The target is an HTH GntR-type domain-containing protein from an Acidobacteriota bacterium, or possibly one domain of it. Its site is mostly helix and loop, with charged side chains beside a hydrophobic patch. The binder is a 120-residue nanobody, numbered sequentially along its chain. All structures and binding outcomes here are computed, and none comes from an experiment.

Target sequence: MTVEIRTNGGCTTMYEPLLARIRSEFVEMPGLHLTLPQAQRLWGLDERTCREILTALVDMRFLARRRNGSFARAPAGG

Starting nanobody: QVQLQESGGGLVQAGGSLRLSCAASGRTDSIYRYAWFRQTPGKEREFVAAIRWDGSNSLYADSVKGRLTISRGNAKNTVSLQMNVLKPDDTAVYYCAAVELTYGGARAYWGQGTQVTVSS

Backbone model:
């Protein structure tokens, strides 16, 4: 899956490496759960970029939002 | 590869303090972030705190913010977790993690954990 980010004056396609790294961190660290601001701080990302990546991972059913608004690994199988 | 060794756990009364330490050895040059997680029996392991490899930029779970402080230790390749105003809910096994970037992803290394028990 390809996630597109608009940048100043254009649209940047294919930031798959960043999405892949973030996905890998959630895989490698069970129990990682982050609110949007915490994720921004952890990875040094602006709000739009961070929201788009995390939302893409939720849309892929890899992550889910917890009741407190944080993002975490989705339950396996459903 | 990277090996992590936690130390400093133990039994403490509520309101007390402990300082955990984590020493990394092996190929540590590629580690870009250290973290602490904790786990109680029957629950998922949960994130506690993280710090960038150079000691800048720290992050805390809301449940521990203001009470726990992550910092780089004085010794090379160490990270510490200062734990103040401890509560019984802080009772858990605390795990150190180190994260390295790999081609196309990331890899985490884990310590064996150290038990922290806070009595009321």
């Amino acid at each position: 899956m390809t996630v597109e980010i608009r940048t100043n004056g254009g649209c940047t396609t294919m930031y798959e490496p960043l999405l892949a790294r973030i996905r890998s961190e959630f895989v490698e660290m069970p129990g990682l759960h982050l609110t949007l601001p915490q994720a921004q701080r952890l990875w040094g990302l602006d709000e739009r970029t961070c929201r788009e990546i995390l939302t893409a991972l939720v849309d892929m059913r890899f992550l889910a939002r917890r009741r407190n608004g944080s993002f975490a690994r989705a339950p396996a199988g459903g | 590869q990277v090996q992590l060794q936690e130390s400093g756990g133990g039994l403490v009364q509520a309101g007390g303090s402990l300082r955990l330490s984590c020493a990394a050895s092996g190929r540590t040059d590629s580690i870009y972030r250290y973290a602490w997680f904790r786990q109680t029996p029957g629950k998922e392991r949960e994130f506690v705190a993280a710090i960038r490899w150079d000691g800048s930029n720290s992050l805390y779970a809301d449940s521990v913010k203001g009470r726990l402080t992550i910092s780089r230790g004085n010794a090379k390749n160490t990270v510490s977790l200062q734990m103040n105003v401890l509560k019984p809910d802080d009772t858990a096994v605390y795990y150190c993690a180190a994260v390295e970037l790999t081609y196309g992803g990331a890899r985490a290394y884990w310590g064996q954990g150290t038990q922290v028990t806070v009595s009321s």

At the start, nanobody framework residues F37, F47 and W110 cover the patch formed by target M29, G31, L32 and L34. CDR2 lies along target Q38, R41 and L42, while CDR1 and CDR3 reach target R21, E25 and E28. Every substitution is in the nanobody, and each variant is made from the best design so far and compared with it.

Q: V99 in CDR3 rests against target M29. Would the V99L variant outcompete the starting design?

A: No, it is predicted to lose. Leucine keeps the M29 contact and reaches target E25, which nanobody Y32 now also leans on. These added contacts do not explain the loss. V99 stays.

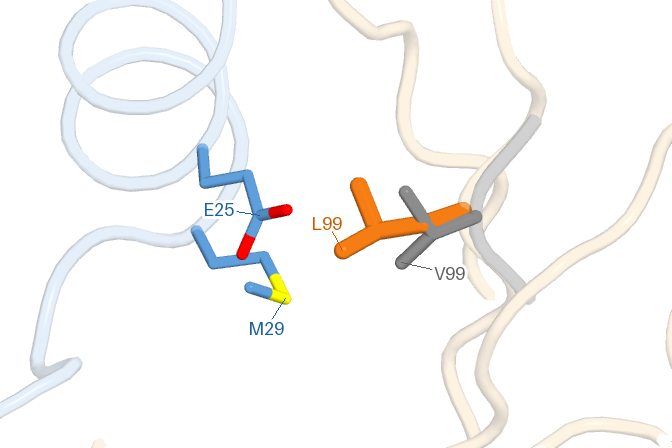
V99L beside target E25 and M29, with the old side chain gray, the new one orange and target residues blue. Here and below, any dashes link polar atoms that lie close in one sampled model; some don't hold up in repeat predictions, and the text doesn't count them.

Q: A108 in CDR3 sits against target E28 and hydrogen-bonds to it through its backbone. Does A108K leave binding better or worse?

A: Far worse in the prediction, with no reliable docking. Lysine might seem a natural partner for glutamate, but so close an approach probably leaves no room for a long side chain.

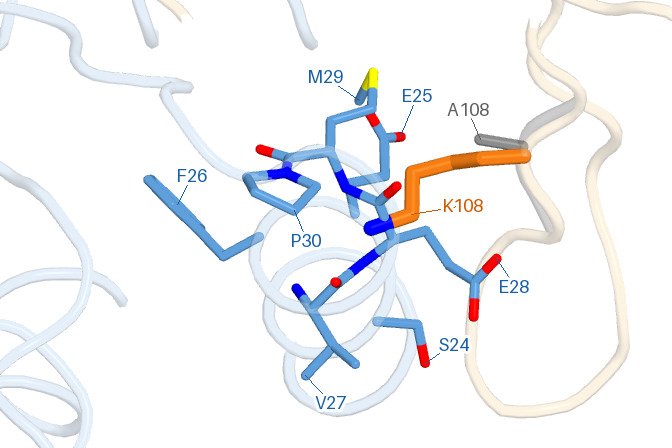
A108K laid onto the earlier design's pose, near target E25, E28 and M29.

Q: L59 in CDR2 touches target Q38, R41 and L42, and L101 in CDR3 touches target R21. Is L59Y+L101P an upgrade?

A: No, it is a predicted downgrade. Y59 hydrogen-bonds to the L42 backbone but gives up Q38, and P101 only grazes R21. Nanobody F47 also loses its backbone hydrogen bond to target G31. The bulkier ring or the stiffer loop could be shifting the fit.

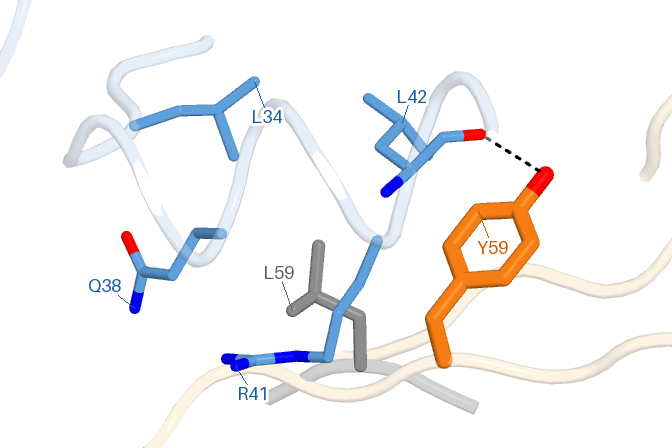
L59Y beside target Q38, R41 and L42.

Q: N57 in CDR2 lies against target R41 and hydrogen-bonds to its backbone, while A106 in CDR3 skims target R21, S24, E25 and E28. How does N57K+A106S change affinity?

A: It probably lowers it, and the model cannot place the variant with confidence. Lysine would bring positive charge next to R41, a plausible penalty, though the serine's share is unknown.

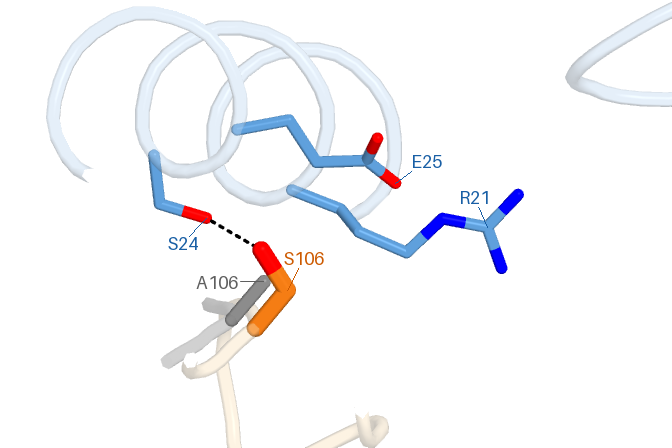
A106S near target R21, S24 and E25.

Q: R33 in CDR1 forms a salt bridge with target E25, touches target L42 and hydrogen-bonds to its backbone. V99 meets target M29. Is R33H+V99L expected to keep, gain or lose binding?

A: It is likely to lose binding, and its pose is uncertain. Shorter and mostly neutral, histidine is a poor replacement in a salt bridge. However, V99L is unfavorable alone, so histidine cannot take all the blame.

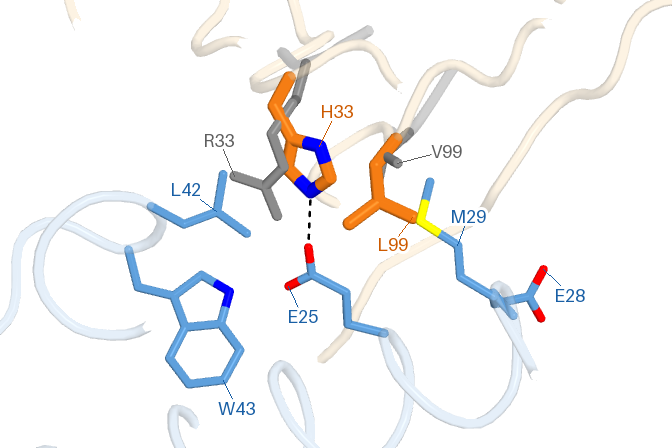
R33H+V99L near target E25, M29 and L42.

Q: Starting again from that arginine, with its links to target E25 and L42, does R33K make the nanobody bind better?

A: No, predicted binding stays about the same. Lysine keeps the salt bridge and lies against E25 and L42, without the hydrogen bond to the L42 backbone. A long, positive side chain seems to be enough. R33 stays.

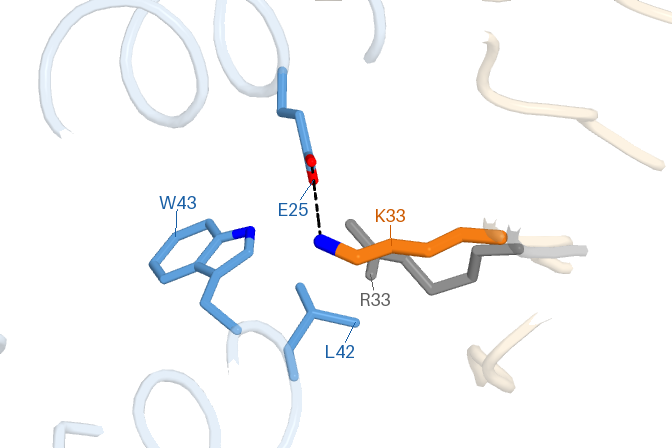
R33K beside target E25, L42 and W43.

Q: Returning to A108, which is tucked against target E28, would the A108H variant outcompete the best design so far?

A: No, it is predicted to lose by a wide margin, and no dependable pose emerges. Histidine and lysine differ in shape and charge but both exceed alanine in size, which points to crowding.

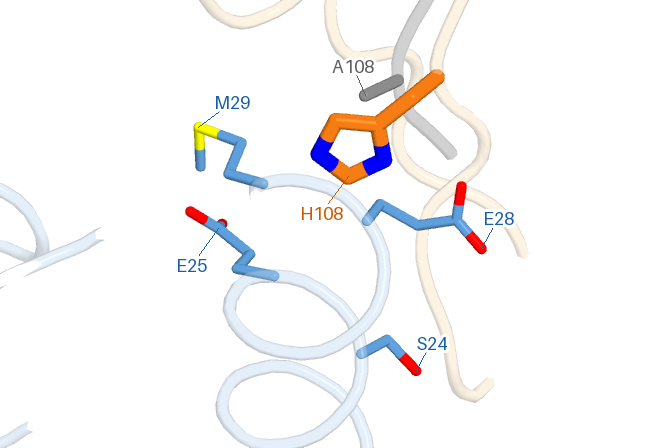
A108H near target S24, E25, E28 and M29.

Q: In CDR3, A106 lightly brushes the target from R21 to E28, and R107 just reaches target E28. Does A106G+R107S leave binding better or worse?

A: Much worse in the model, with no settled docking. Such light contacts hardly explain it. Glycine may loosen the loop, or removing arginine may weaken attraction to the nearby target glutamates.

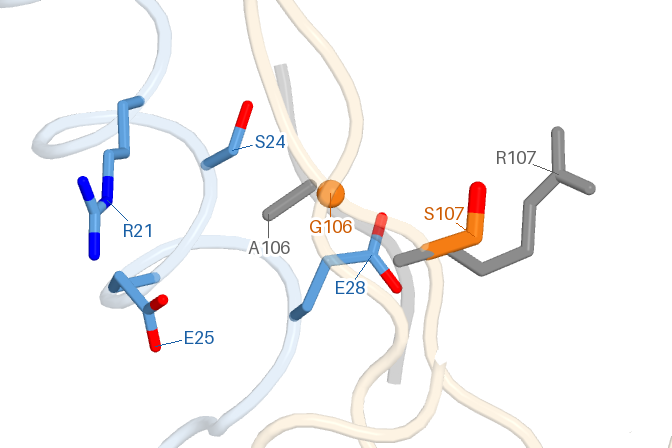
A106G+R107S near target R21, S24, E25 and E28.

Q: S58 in CDR2 hydrogen-bonds to target R41 through its backbone. Is S58P an upgrade?

A: Yes, it is a predicted upgrade. Proline keeps that bond and adds no new contact. Its ring restricts the backbone, so it may hold CDR2 in a shape that suits R41. S58P is carried forward.

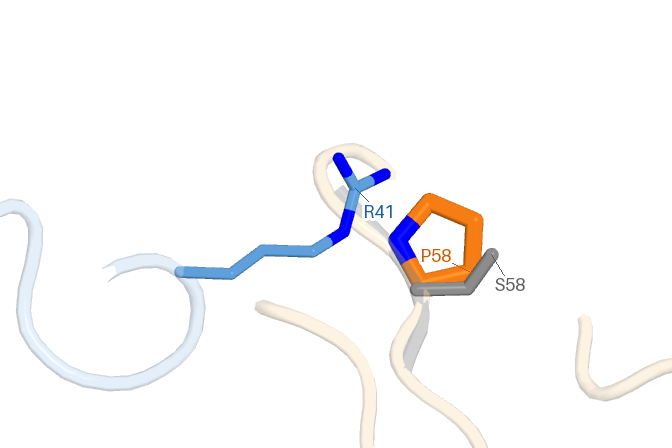
S58P beside target R41.

Q: In this design, Y32 in CDR1 touches target R21 and hydrogen-bonds to it and to target E25. N57 hydrogen-bonds to target R41 and its backbone. How does Y32F+N57K change affinity?

A: It probably lowers it. F32 still touches R21 but has no hydroxyl for hydrogen bonding, and K57 makes only faint contact with R41. Both variants containing N57K fare worse, which casts suspicion on the lysine without isolating it.

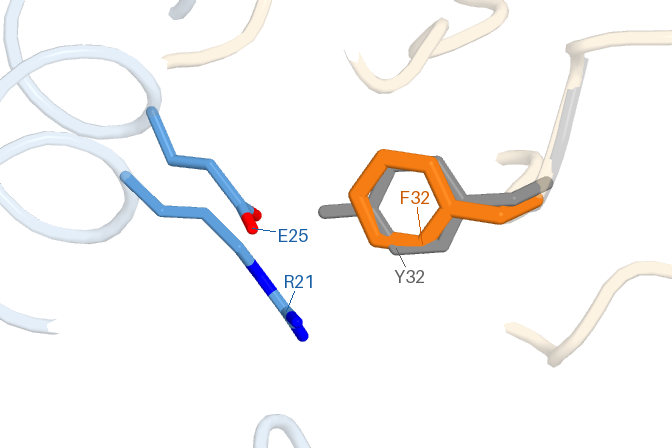
Y32F beside target R21 and E25.

Q: G105 in CDR3 grazes target A20, R21 and S24, and A106 skims the same helix. Is G105S+A106I expected to keep, gain or lose binding?

A: It is likely to lose a great deal, and the docking is unreliable. Both substitutions add bulk where the loop passes the helix, and serine may also disfavor a turn that glycine allows.

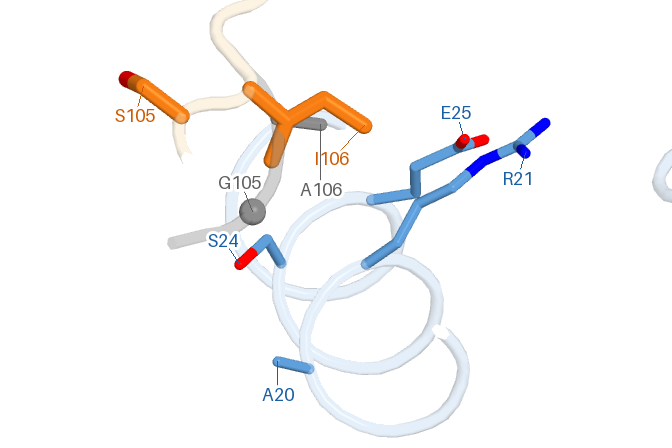
G105S+A106I laid onto the earlier design's pose, near target A20, R21, S24 and E25.

Q: V99 contacts target M29, and L101 contacts target R21. Does V99L+L101G make the nanobody bind better?

A: Yes, predicted binding goes up. L99 spans target E25 and M29, while G101 largely lets go of R21. In the nanobody, the G105 backbone now hydrogen-bonds to R21, Y32 leans on E25, and R33 no longer sits near R21's like charge.

Since V99L alone loses in the starting design, its effect may depend on its surroundings. Glycine could let CDR3 settle around the leucine, although P58 is also present now. Both substitutions are carried forward.

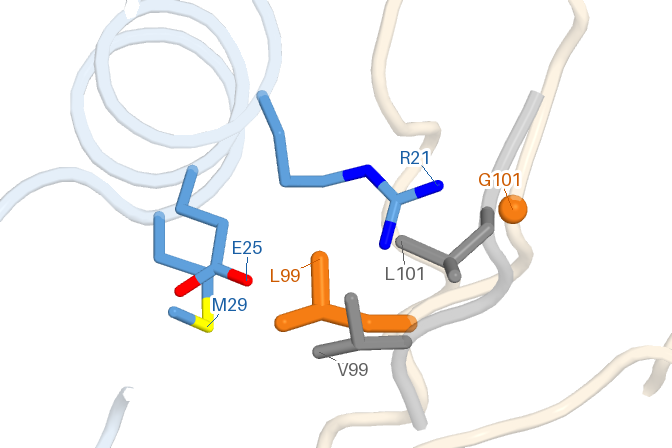
V99L+L101G beside target R21, E25 and M29.

Q: In CDR1, D29 has no lasting target contact, while Y32 lies against target R21 and E25 and hydrogen-bonds to E25. Would D29S+Y32S outcompete the best design so far?

A: Yes, it is predicted to win. S29 stays clear of the target and S32 only brushes R21, but in CDR3, Y103 now meets target P17 and A106 meets target S24. Nanobody R33 returns near R21, and the hydrogen bonds from R33 to the target L42 backbone and from G105 to R21 disappear.

Removing the ring may let CDR3 lie closer to the helix, though the loss of aspartate's charge could also matter. Both substitutions are carried forward.

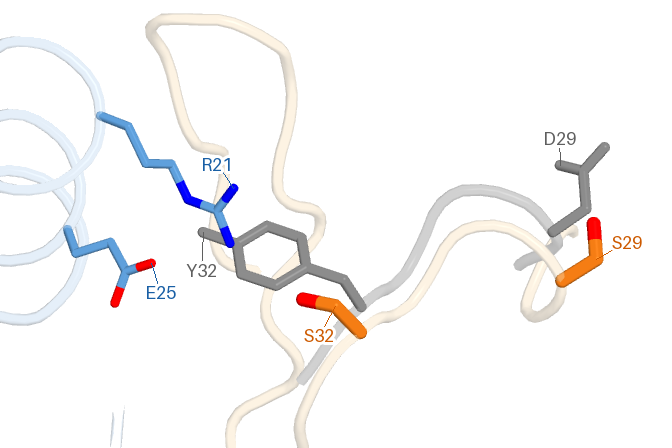
D29S+Y32S with target R21 and E25.

Q: L99 sits against target E25 and M29. Does L99M leave binding better or worse?

A: Far worse, by prediction. Methionine touches the same residues, and nanobody R33 regains its bond to the target L42 backbone. Yet nanobody E44 loses its salt bridge to target R66, and N57 its hydrogen bonds to target R41. The longer, unbranched side chain may nudge the whole nanobody out of position.

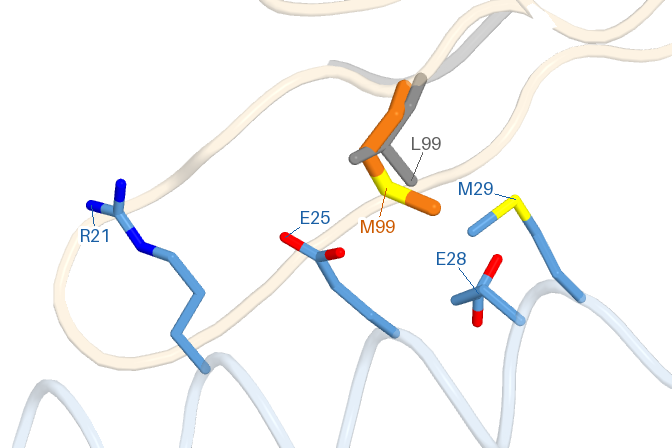
L99M beside target R21, E25, E28 and M29.

Q: R33 pairs with target E25 and touches target L42, close to target R21's like charge. N57 hydrogen-bonds to target R41. Is R33T+N57Y an upgrade?

A: No, it is a large predicted downgrade. T33 keeps L42 but loses the salt bridge, and Y57 scarcely reaches R41. Nanobody E44, F47 and P58 also lose their bonds to target R66, G31 and R41, respectively. Giving up polar anchors in both loops probably unsettles the wider interface.

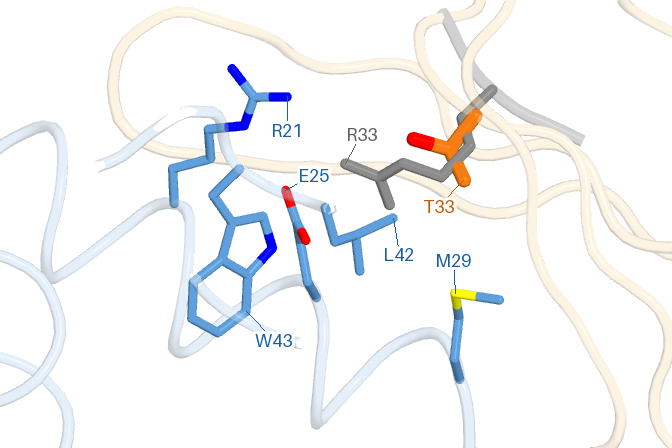
R33T beside target R21, E25 and L42.

Q: With L99 still resting on target E25 and M29, how does L99F change affinity?

A: It probably lowers it sharply, and no trustworthy pose is found. A rigid aromatic ring is likely too large for a space that accepts valine or leucine.

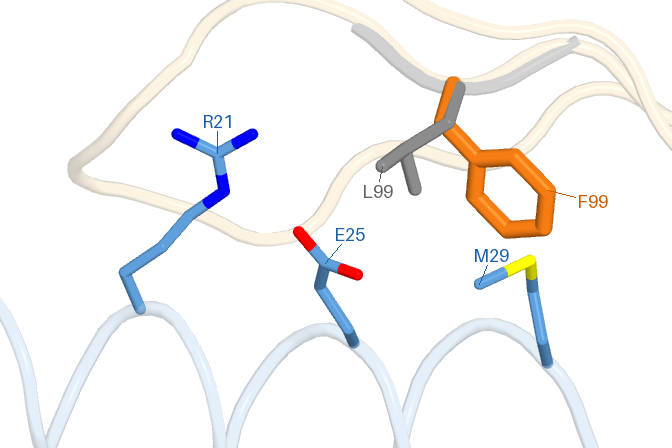
L99F laid onto the earlier design's pose, near target R21, E25 and M29.

The best design overall is the starting nanobody with D29S+Y32S+S58P+V99L+L101G. It is predicted to bind far better than the start, with a confidently modelled interface.

Final nanobody: QVQLQESGGGLVQAGGSLRLSCAASGRTSSISRYAWFRQTPGKEREFVAAIRWDGSNPLYADSVKGRLTISRGNAKNTVSLQMNVLKPDDTAVYYCAALEGTYGGARAYWGQGTQVTVSS

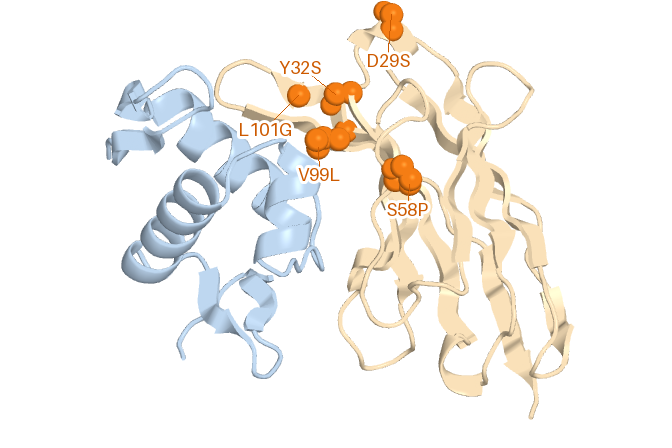
The final complex, with the target pale blue, the nanobody pale orange and side chains that differ from the start as orange spheres.

For this target, the predictions favor aromatic framework residues, F37, F47 and W110, over the hydrophobic patch from target M29 to L34, with nanobody E44 paired to target R66 and Y60 and D62 bonding to target Q38. These positions are never varied, so their support comes from contacts alone. Along target R41 and L42, the favored CDR2 has a small hydrogen-bonding N57, a rigid P58 and an aliphatic L59. Nanobody position 33 suits a long, positive side chain facing target E25.

In CDR3, the predictions favor leucine at 99 against target E25 and M29 when accompanied by glycine at 101, with Y103 on target P17, small G105 and A106 along the helix, and alanine at 108 beside target E28. Serines at CDR1 positions 29 and 32 are favored as a pair. The clearest things to avoid are bulk at 108 and methionine or phenylalanine at 99. Lysine or tyrosine at 57, shorter neutral residues at 33 and changes across 105 to 107 also look unfavorable, though they appear only in combinations.